# Editing a minibinder against a Weizmannia acidilactici methyltransferase

Target sequence: MGWTTDLPKTLANIFGYLKPVGTFIFSWEHPFYSRIAYNGKQFIMKESYHDEEPLQKESWHGVPIVMHQRKISTFVNELIRHGFIIENMVEEFFGETDTNSNPNEWYVSQKAALVPPTIIFKASKPQ

Starting binder: GYHVRLYGEDFIPDIPFPPHLTKEEILIMFRHDYRIIKRKFGIKVKLVEAAKELLEDVLKILEE

Computed backbone of the complex, before any changes:
Amino acid sequence: MGWTTDLPKTLANIFGYLKPVGTFIFSWEHPFYSRIAYNGKQFIMKESYHDEEPLQKESWHGVPIVMHQRKISTFVNELIRHGFIIENMVEEFFGETDTNSNPNEWYVSQKAALVPPTIIFKASKPQ
Amino acid sequence: GYHVRLYGEDFIPDIPFPPHLTKEEILIMFRHDYRIIKRKFGIKVKLVEAAKELLEDVLKILEE
């Protein structure tokens, strides 16, 4: 969801699919978490949060992909524009995985203690 | 697809395949988010779809 190439079309399709009062829950990597890296001393913002330009990445299967980075406000405003009611947003850290200390891995307990690794939205279709 | 799709009554939980993460990292993210969703919303879900490489581990997590 968070990396879709056509967010407006994706949300329009979900809105059409849901029953009245139906709910939709989704998550993706928190956009602050994806932009913070370890520089050998501290965790720093390695990229501007304002930069929503698509990235070219390689998947874990080695296939080239295009990955969109979006601000939280982009998602909130698109949900509102498509008629969703935003019922909840969750930025929690579930700390059971706190033994990982390698700062170059995606999940690092020290980093997760500062910035939530994921964000979760709960939205609904009105009556 | 490579996503894990869960279905509950009148909702579509979507825990996407993050294309830049390894299998192990995807499972960490999935467990983290599923436990929060379950705890916060008390939702009962069914596995609809998962990538073959993830299926056994996803089923284990859903049983937690």

Every structure and effect on binding described here is a computer prediction, not a measurement.

## Design 1

How does Tyr2Phe + Phe17Leu + Ile26Met + Arg39Lys compare with the starting binder?

Prediction: Together, the edits are harmless but bring no gain, and are dropped. Loop residue Phe2 settles against target Trp60 and His61, while Lys39, in the first helix, loses arginine's salt bridge to target Glu92. Position 26 still touches target Trp60, and 17 still has no steady partner.

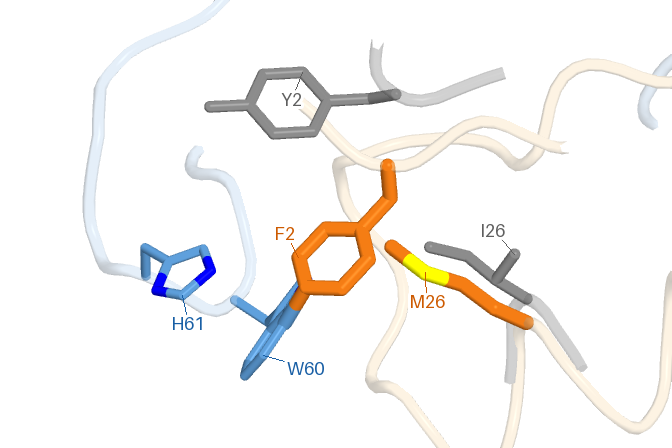
Tyr2Phe and Ile26Met beside target Trp60 and His61, with old side chains gray, new ones orange and target residues blue. Dashes in these pictures mark polar contacts in a single prediction; the description keeps to bonds found in a majority of the models.

## Design 2

What does the loop edit Pro18Leu do?

Prediction: Predicted affinity holds level, so proline stays. Leucine trades contact with target Trp3 for contact with Glu29, apparently an even exchange.

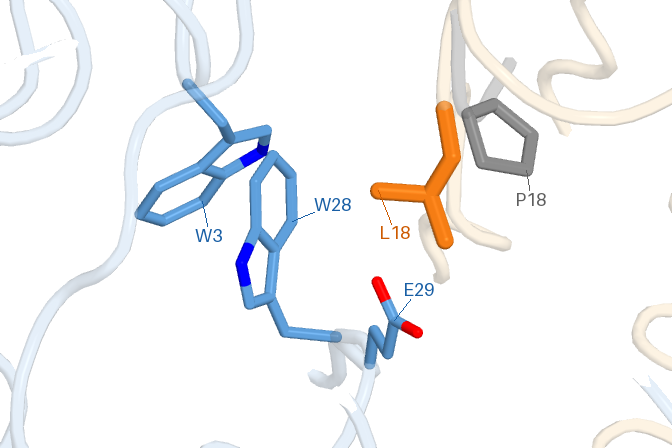
Pro18Leu with target Trp3, Trp28 and Glu29.

## Design 3

What about Pro13Leu, in the binder's second strand?

Prediction: Predicted affinity rises sharply, making this the best design so far. Leucine rests against target Ile25, which proline only grazes, and binder Ile12 gains a backbone hydrogen bond to that same residue. Proline fits strands poorly, so removing it probably improves pairing with the target's strand.

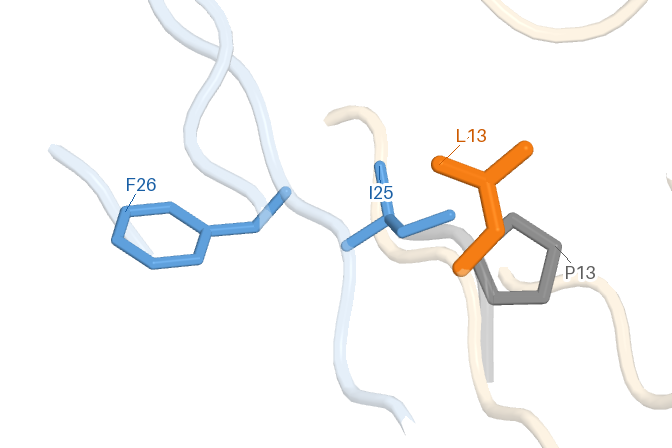
Pro13Leu with target Ile25 and Phe26.

## Design 4

How does Pro16Ala, further along that strand, fare?

Prediction: It outperforms design 3 in silico and joins Leu13 in the best design so far. Alanine keeps contact with target Trp28, adds Trp3 and forms a backbone hydrogen bond with Ser27. It supplies the backbone NH that proline lacks, probably extending the strand pairing.

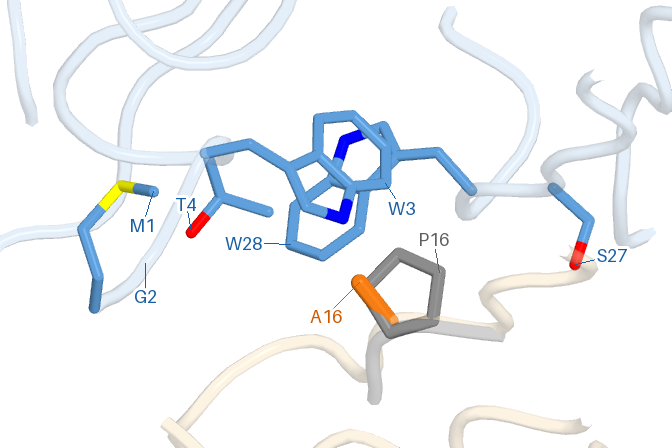
Pro16Ala with target Trp3, Ser27 and Trp28.

## Design 5

What follows from Phe41Val, in the first helix?

Prediction: The edit is predicted to weaken binding greatly and is discarded. Phenylalanine lies against target Asn88 and Lys122. Valine keeps Lys122, adding a hydrogen bond through the backbone, and touches Ile25, but loses Asn88. The ring's broad surface seems hard to replace.

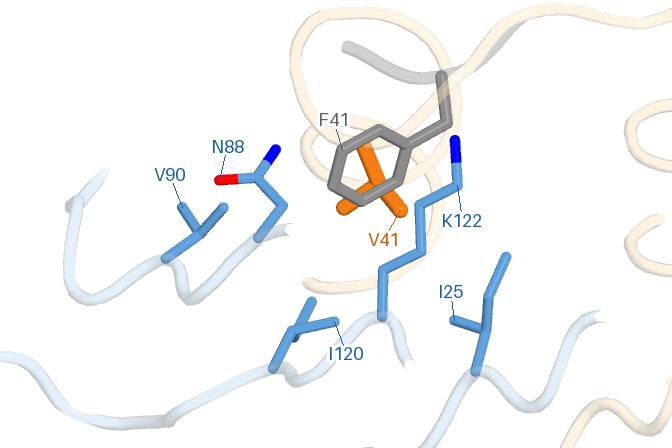
Phe41Val with target Ile25, Asn88 and Lys122.

## Design 6

What does Lys23Tyr do in the same helix?

Prediction: Predicted affinity falls steeply, so lysine stays. It lies along target Trp60, whereas tyrosine finds no lasting partner. A flexible, positively charged chain may suit that aromatic surface better than a stiff ring.

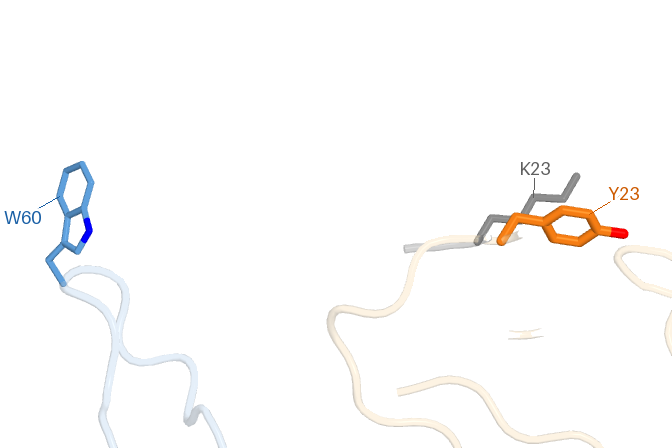
Lys23Tyr with target Trp60.

## Design 7

How does Phe11Val + Leu13Tyr + Pro18Glu + Leu21Ala, spanning the second strand and following loop, perform?

Prediction: It underperforms design 4 badly in silico and is dropped. Val11 loosens contact with target Thr23, and Glu18, despite a salt bridge to target Lys57, puts negative charge near Glu29. Either could outweigh Tyr13's new hydrogen bond to target Ser27. Position 21 still touches target Trp106.

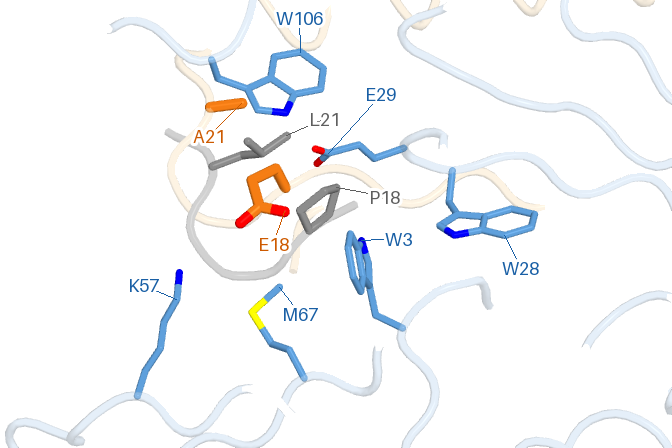
Pro18Glu and Leu21Ala with target Glu29, Lys57 and Trp106.

## Design 8

What is the effect of Ile28Val, in the first helix?

Prediction: The edit is predicted to be harmless, without improving on design 4, and is left out. Contact shifts from target Phe94 to Trp106 and Tyr107, suggesting that this aromatic patch accepts either branched hydrophobic side chain.

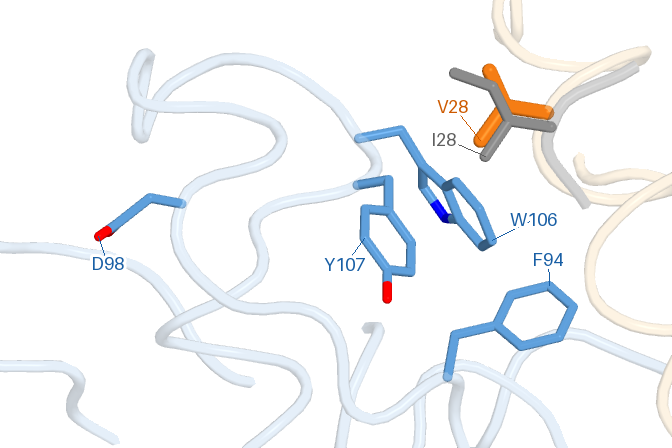
Ile28Val with target Phe94, Trp106 and Tyr107.

## Design 9

And His32Ile, one turn further on?

Prediction: Predicted affinity falls, and histidine stays. Histidine touches target Phe94 and hydrogen-bonds to the backbone of Phe93. Isoleucine reaches target Phe93, Tyr107 and Pro117, but its side chain cannot make that bond, which may explain the loss.

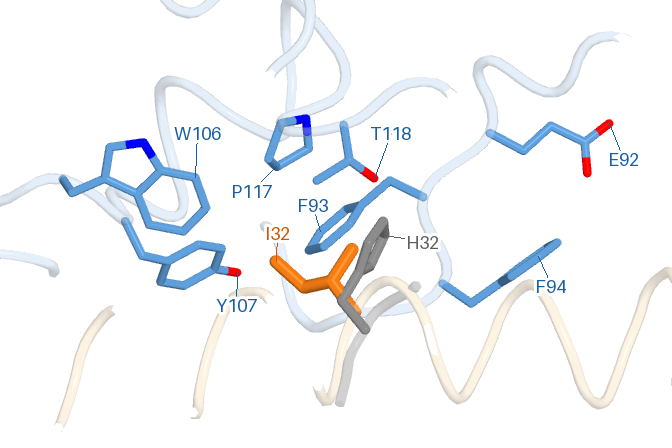
His32Ile with target Phe93, Phe94, Tyr107 and Pro117.

## Design 10

What comes of Leu13Phe + Asp14Gln + His20Asn + Met29Gln, across strand, loop and helix?

Prediction: The set is predicted to be very harmful and is discarded. Gln14 keeps the strand pairing but loses aspartate's hydrogen bond to target Trp3, while the more polar Gln29 loses methionine's contact with target Trp28. Both are plausible causes. Phe13 retains target Ile25, and Asn20 has no steady partner.

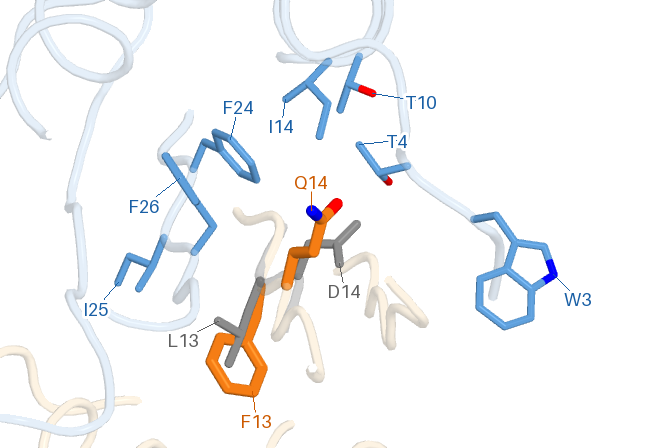
Asp14Gln and Leu13Phe with target Trp3, Ile25 and Phe26.

## Design 11

What does His20Asn do alone?

Prediction: Predicted affinity is essentially unchanged, so design 4 stands. Histidine only skims the target, and asparagine touches its Lys57. This loop edit by itself is thus unlikely to explain design 10.

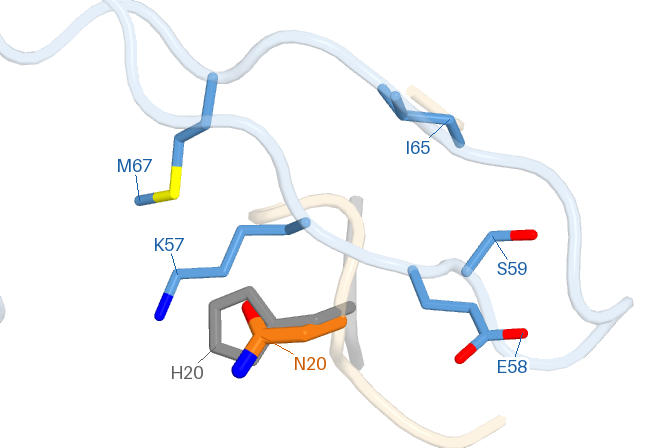
His20Asn with target Lys57, Glu58 and Ser59.

## Design 12

How does Asp10Glu + Phe11Tyr + Pro18Ala + Ile37Leu fare?

Prediction: It underperforms heavily in silico and is dropped. Positions 10 and 11 keep their contacts with target Thr23. Ala18 exchanges target Trp28 and Glu29 for Trp3, helix residue Leu37 loses target Ile25, and binder Ala16 slips away from both tryptophans. The contacts single out no culprit.

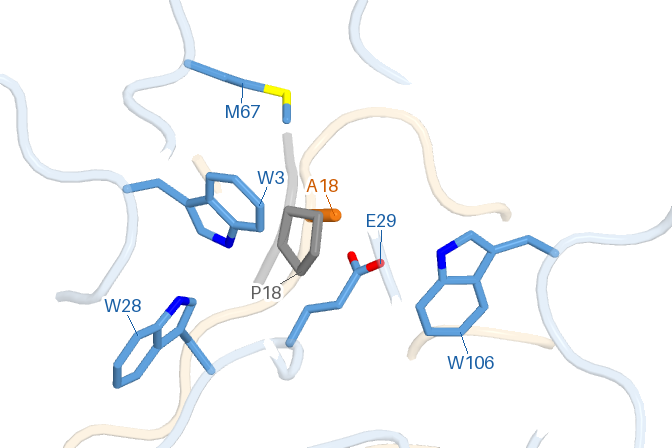
Pro18Ala with target Trp3, Trp28 and Glu29.

## Design 13

What happens with Pro18Lys?

Prediction: The edit is predicted to weaken binding and is not kept. Lysine gives up target Trp28 but reaches Trp3 and Met67 and forms a salt bridge with Glu29. These contacts do not explain the decline, and a new charge pair evidently guarantees no gain.

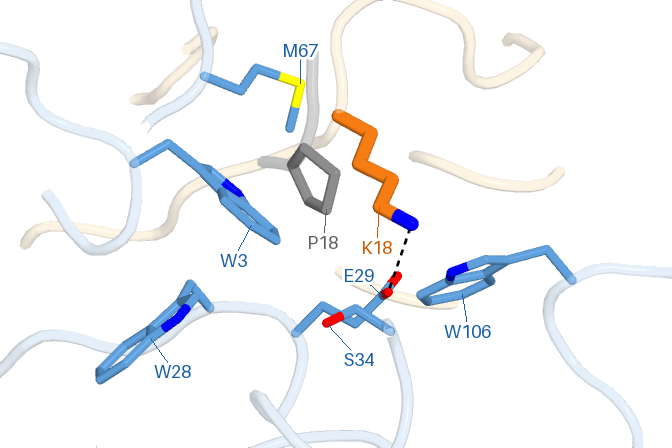
Pro18Lys with target Trp3, Glu29 and Met67.

## Design 14

What results from Ile12Tyr + Ala16His + Leu21Arg + His32Tyr?

Prediction: Predicted affinity drops a long way, and design 4 remains. Tyr12 loses isoleucine's hydrophobic contacts with target Tyr17 and Leu18, His16 loses target Trp3, and Tyr32 loses the hydrogen bond to the target backbone. Together, these may outweigh Arg21's new salt bridge to target Glu29.

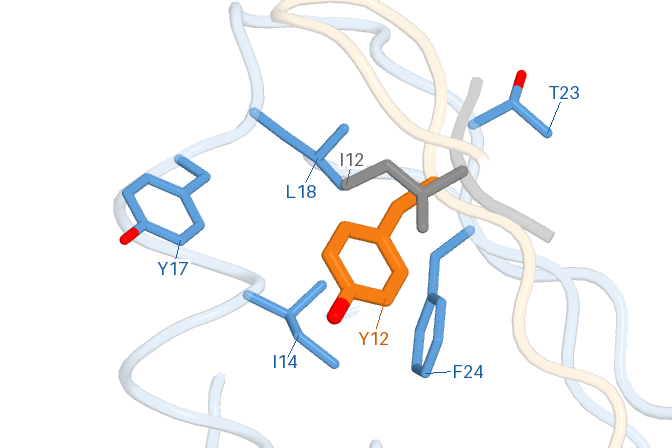
Ile12Tyr with target Ile14, Tyr17, Leu18 and Phe24.

## Design 15

How does Asp14Pro + Ala16Ile + Leu21Met + Asp33Glu perform?

Prediction: The combination is predicted to weaken binding severely and is discarded. Positions 14 and 16 lose their backbone hydrogen bonds to target Ile25 and Ser27, and helix residue Glu33 loses target Thr118. Met21 keeps target Trp106. Proline disrupting the strand is a likely cause, though untested alone.

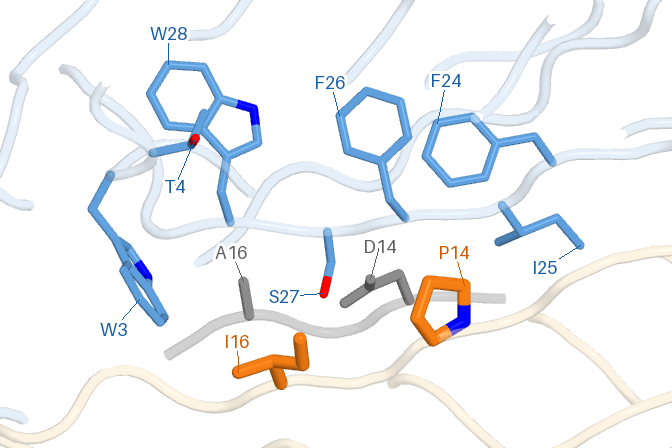
Asp14Pro and Ala16Ile with target Trp3, Ile25 and Ser27.

## Design 16

What does Ile15Gly + Pro18Glu + Lys23Arg + Ile36Leu do?

Prediction: It underperforms design 4 in silico and is dropped. Leu36 adds contacts with target Val90 and Phe94, but Arg23 loses target Trp60, and Glu18 swaps target Trp28 and Glu29 for Met67. Gly15 remains marginal to the interface, although its flexibility could loosen the strand.

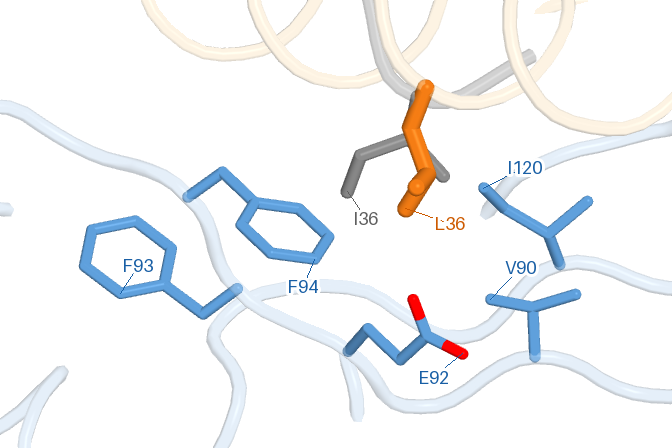
Ile36Leu with target Val90, Glu92, Phe94 and Ile120.

## Design 17

What is the outcome of Tyr2Phe + Phe11Met + Leu13Phe + Ile37Ala?

Prediction: The set is predicted to be helpful and replaces design 4 as the best design so far. Phe2 keeps target Trp60 and adds Ser59 and Ile65, while Phe13 spans target Ile25 and Phe26. Met11 retains target Thr23, and Ala37 gives up target Ile25 and Ile120. Wider aromatic contact may help, but both new phenylalanines also appear in earlier sets that bring no gain, so neither can take the credit.

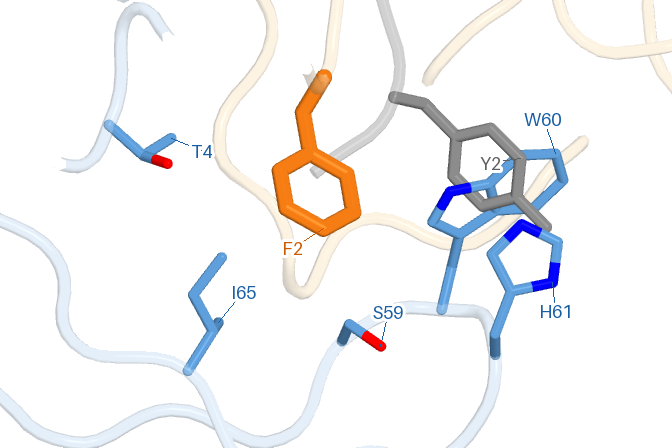
Tyr2Phe with target Ser59, Trp60 and Ile65.

## Design 18

How does Asp10Ser + Ile12Phe + Pro18Ala + Glu25Gly compare?

Prediction: Predicted affinity falls far below that of design 17, and the edits are dropped. The binder adopts a different pose. Positions 10 and 12 lose their backbone pairing, with Phe12 moving to target Tyr107. Ala18 loses target Glu29, and Gly25 leaves target Trp106. The rearrangement obscures which edit is responsible.

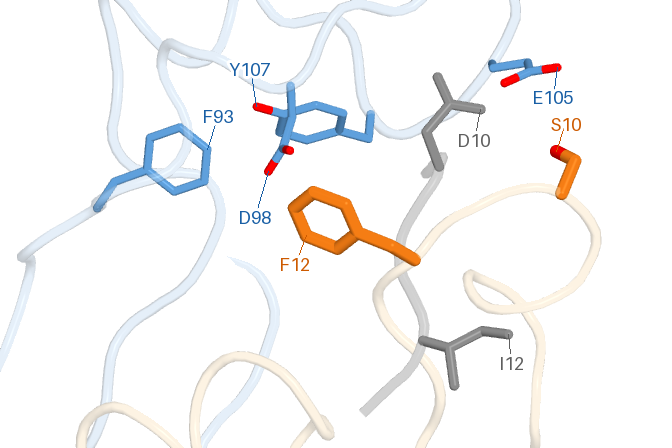
Ile12Phe and Asp10Ser with target Phe93 and Tyr107, the old binder laid onto the new pose.

## The resulting binder

Design 17 is the best overall, with a confidently modelled interface and far stronger predicted binding than the start. Its net edits are Tyr2Phe + Phe11Met + Pro13Phe + Pro16Ala + Ile37Ala.

Final binder: GFHVRLYGEDMIFDIAFPPHLTKEEILIMFRHDYRIAKRKFGIKVKLVEAAKELLEDVLKILEE

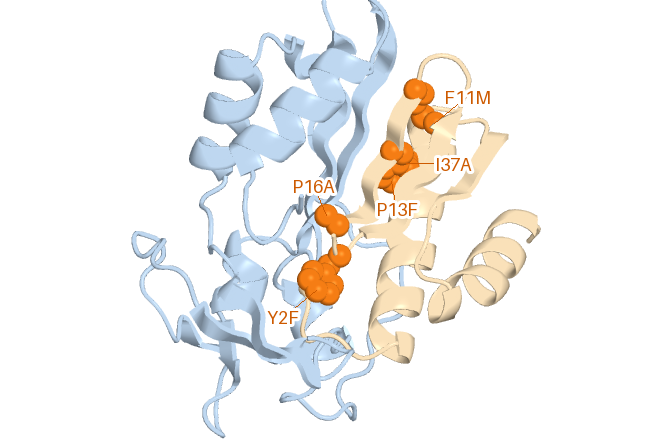
The final complex, with the target pale blue, the binder pale orange and side chains that differ from the start as orange spheres.

## What this target wants

The predictions favor a proline-free strand whose positions 10, 12, 14 and 16 pair with the backbone of target Thr23, Ile25 and Ser27. They favor Ile12 against target Tyr17 and Leu18, leucine or phenylalanine at 13 over target Ile25, and Asp14 and a small Ala16 beside target Trp3.

In the first helix, they favor Lys23 along target Trp60, hydrogen-bonding His32 near target Phe93 and Phe94, and a large aromatic Phe41 against target Asn88 and Lys122. Hydrophobic Met29 and short, polar Asp33, both near target Thr118, also look worth keeping, though they, like 12 and 14, are only edited in groups.

Positions 20 and 28 tolerate the replacements tried. The predictions argue against proline in the paired strand, charge at 18, tyrosine at 23, isoleucine at 32 and valine at 41.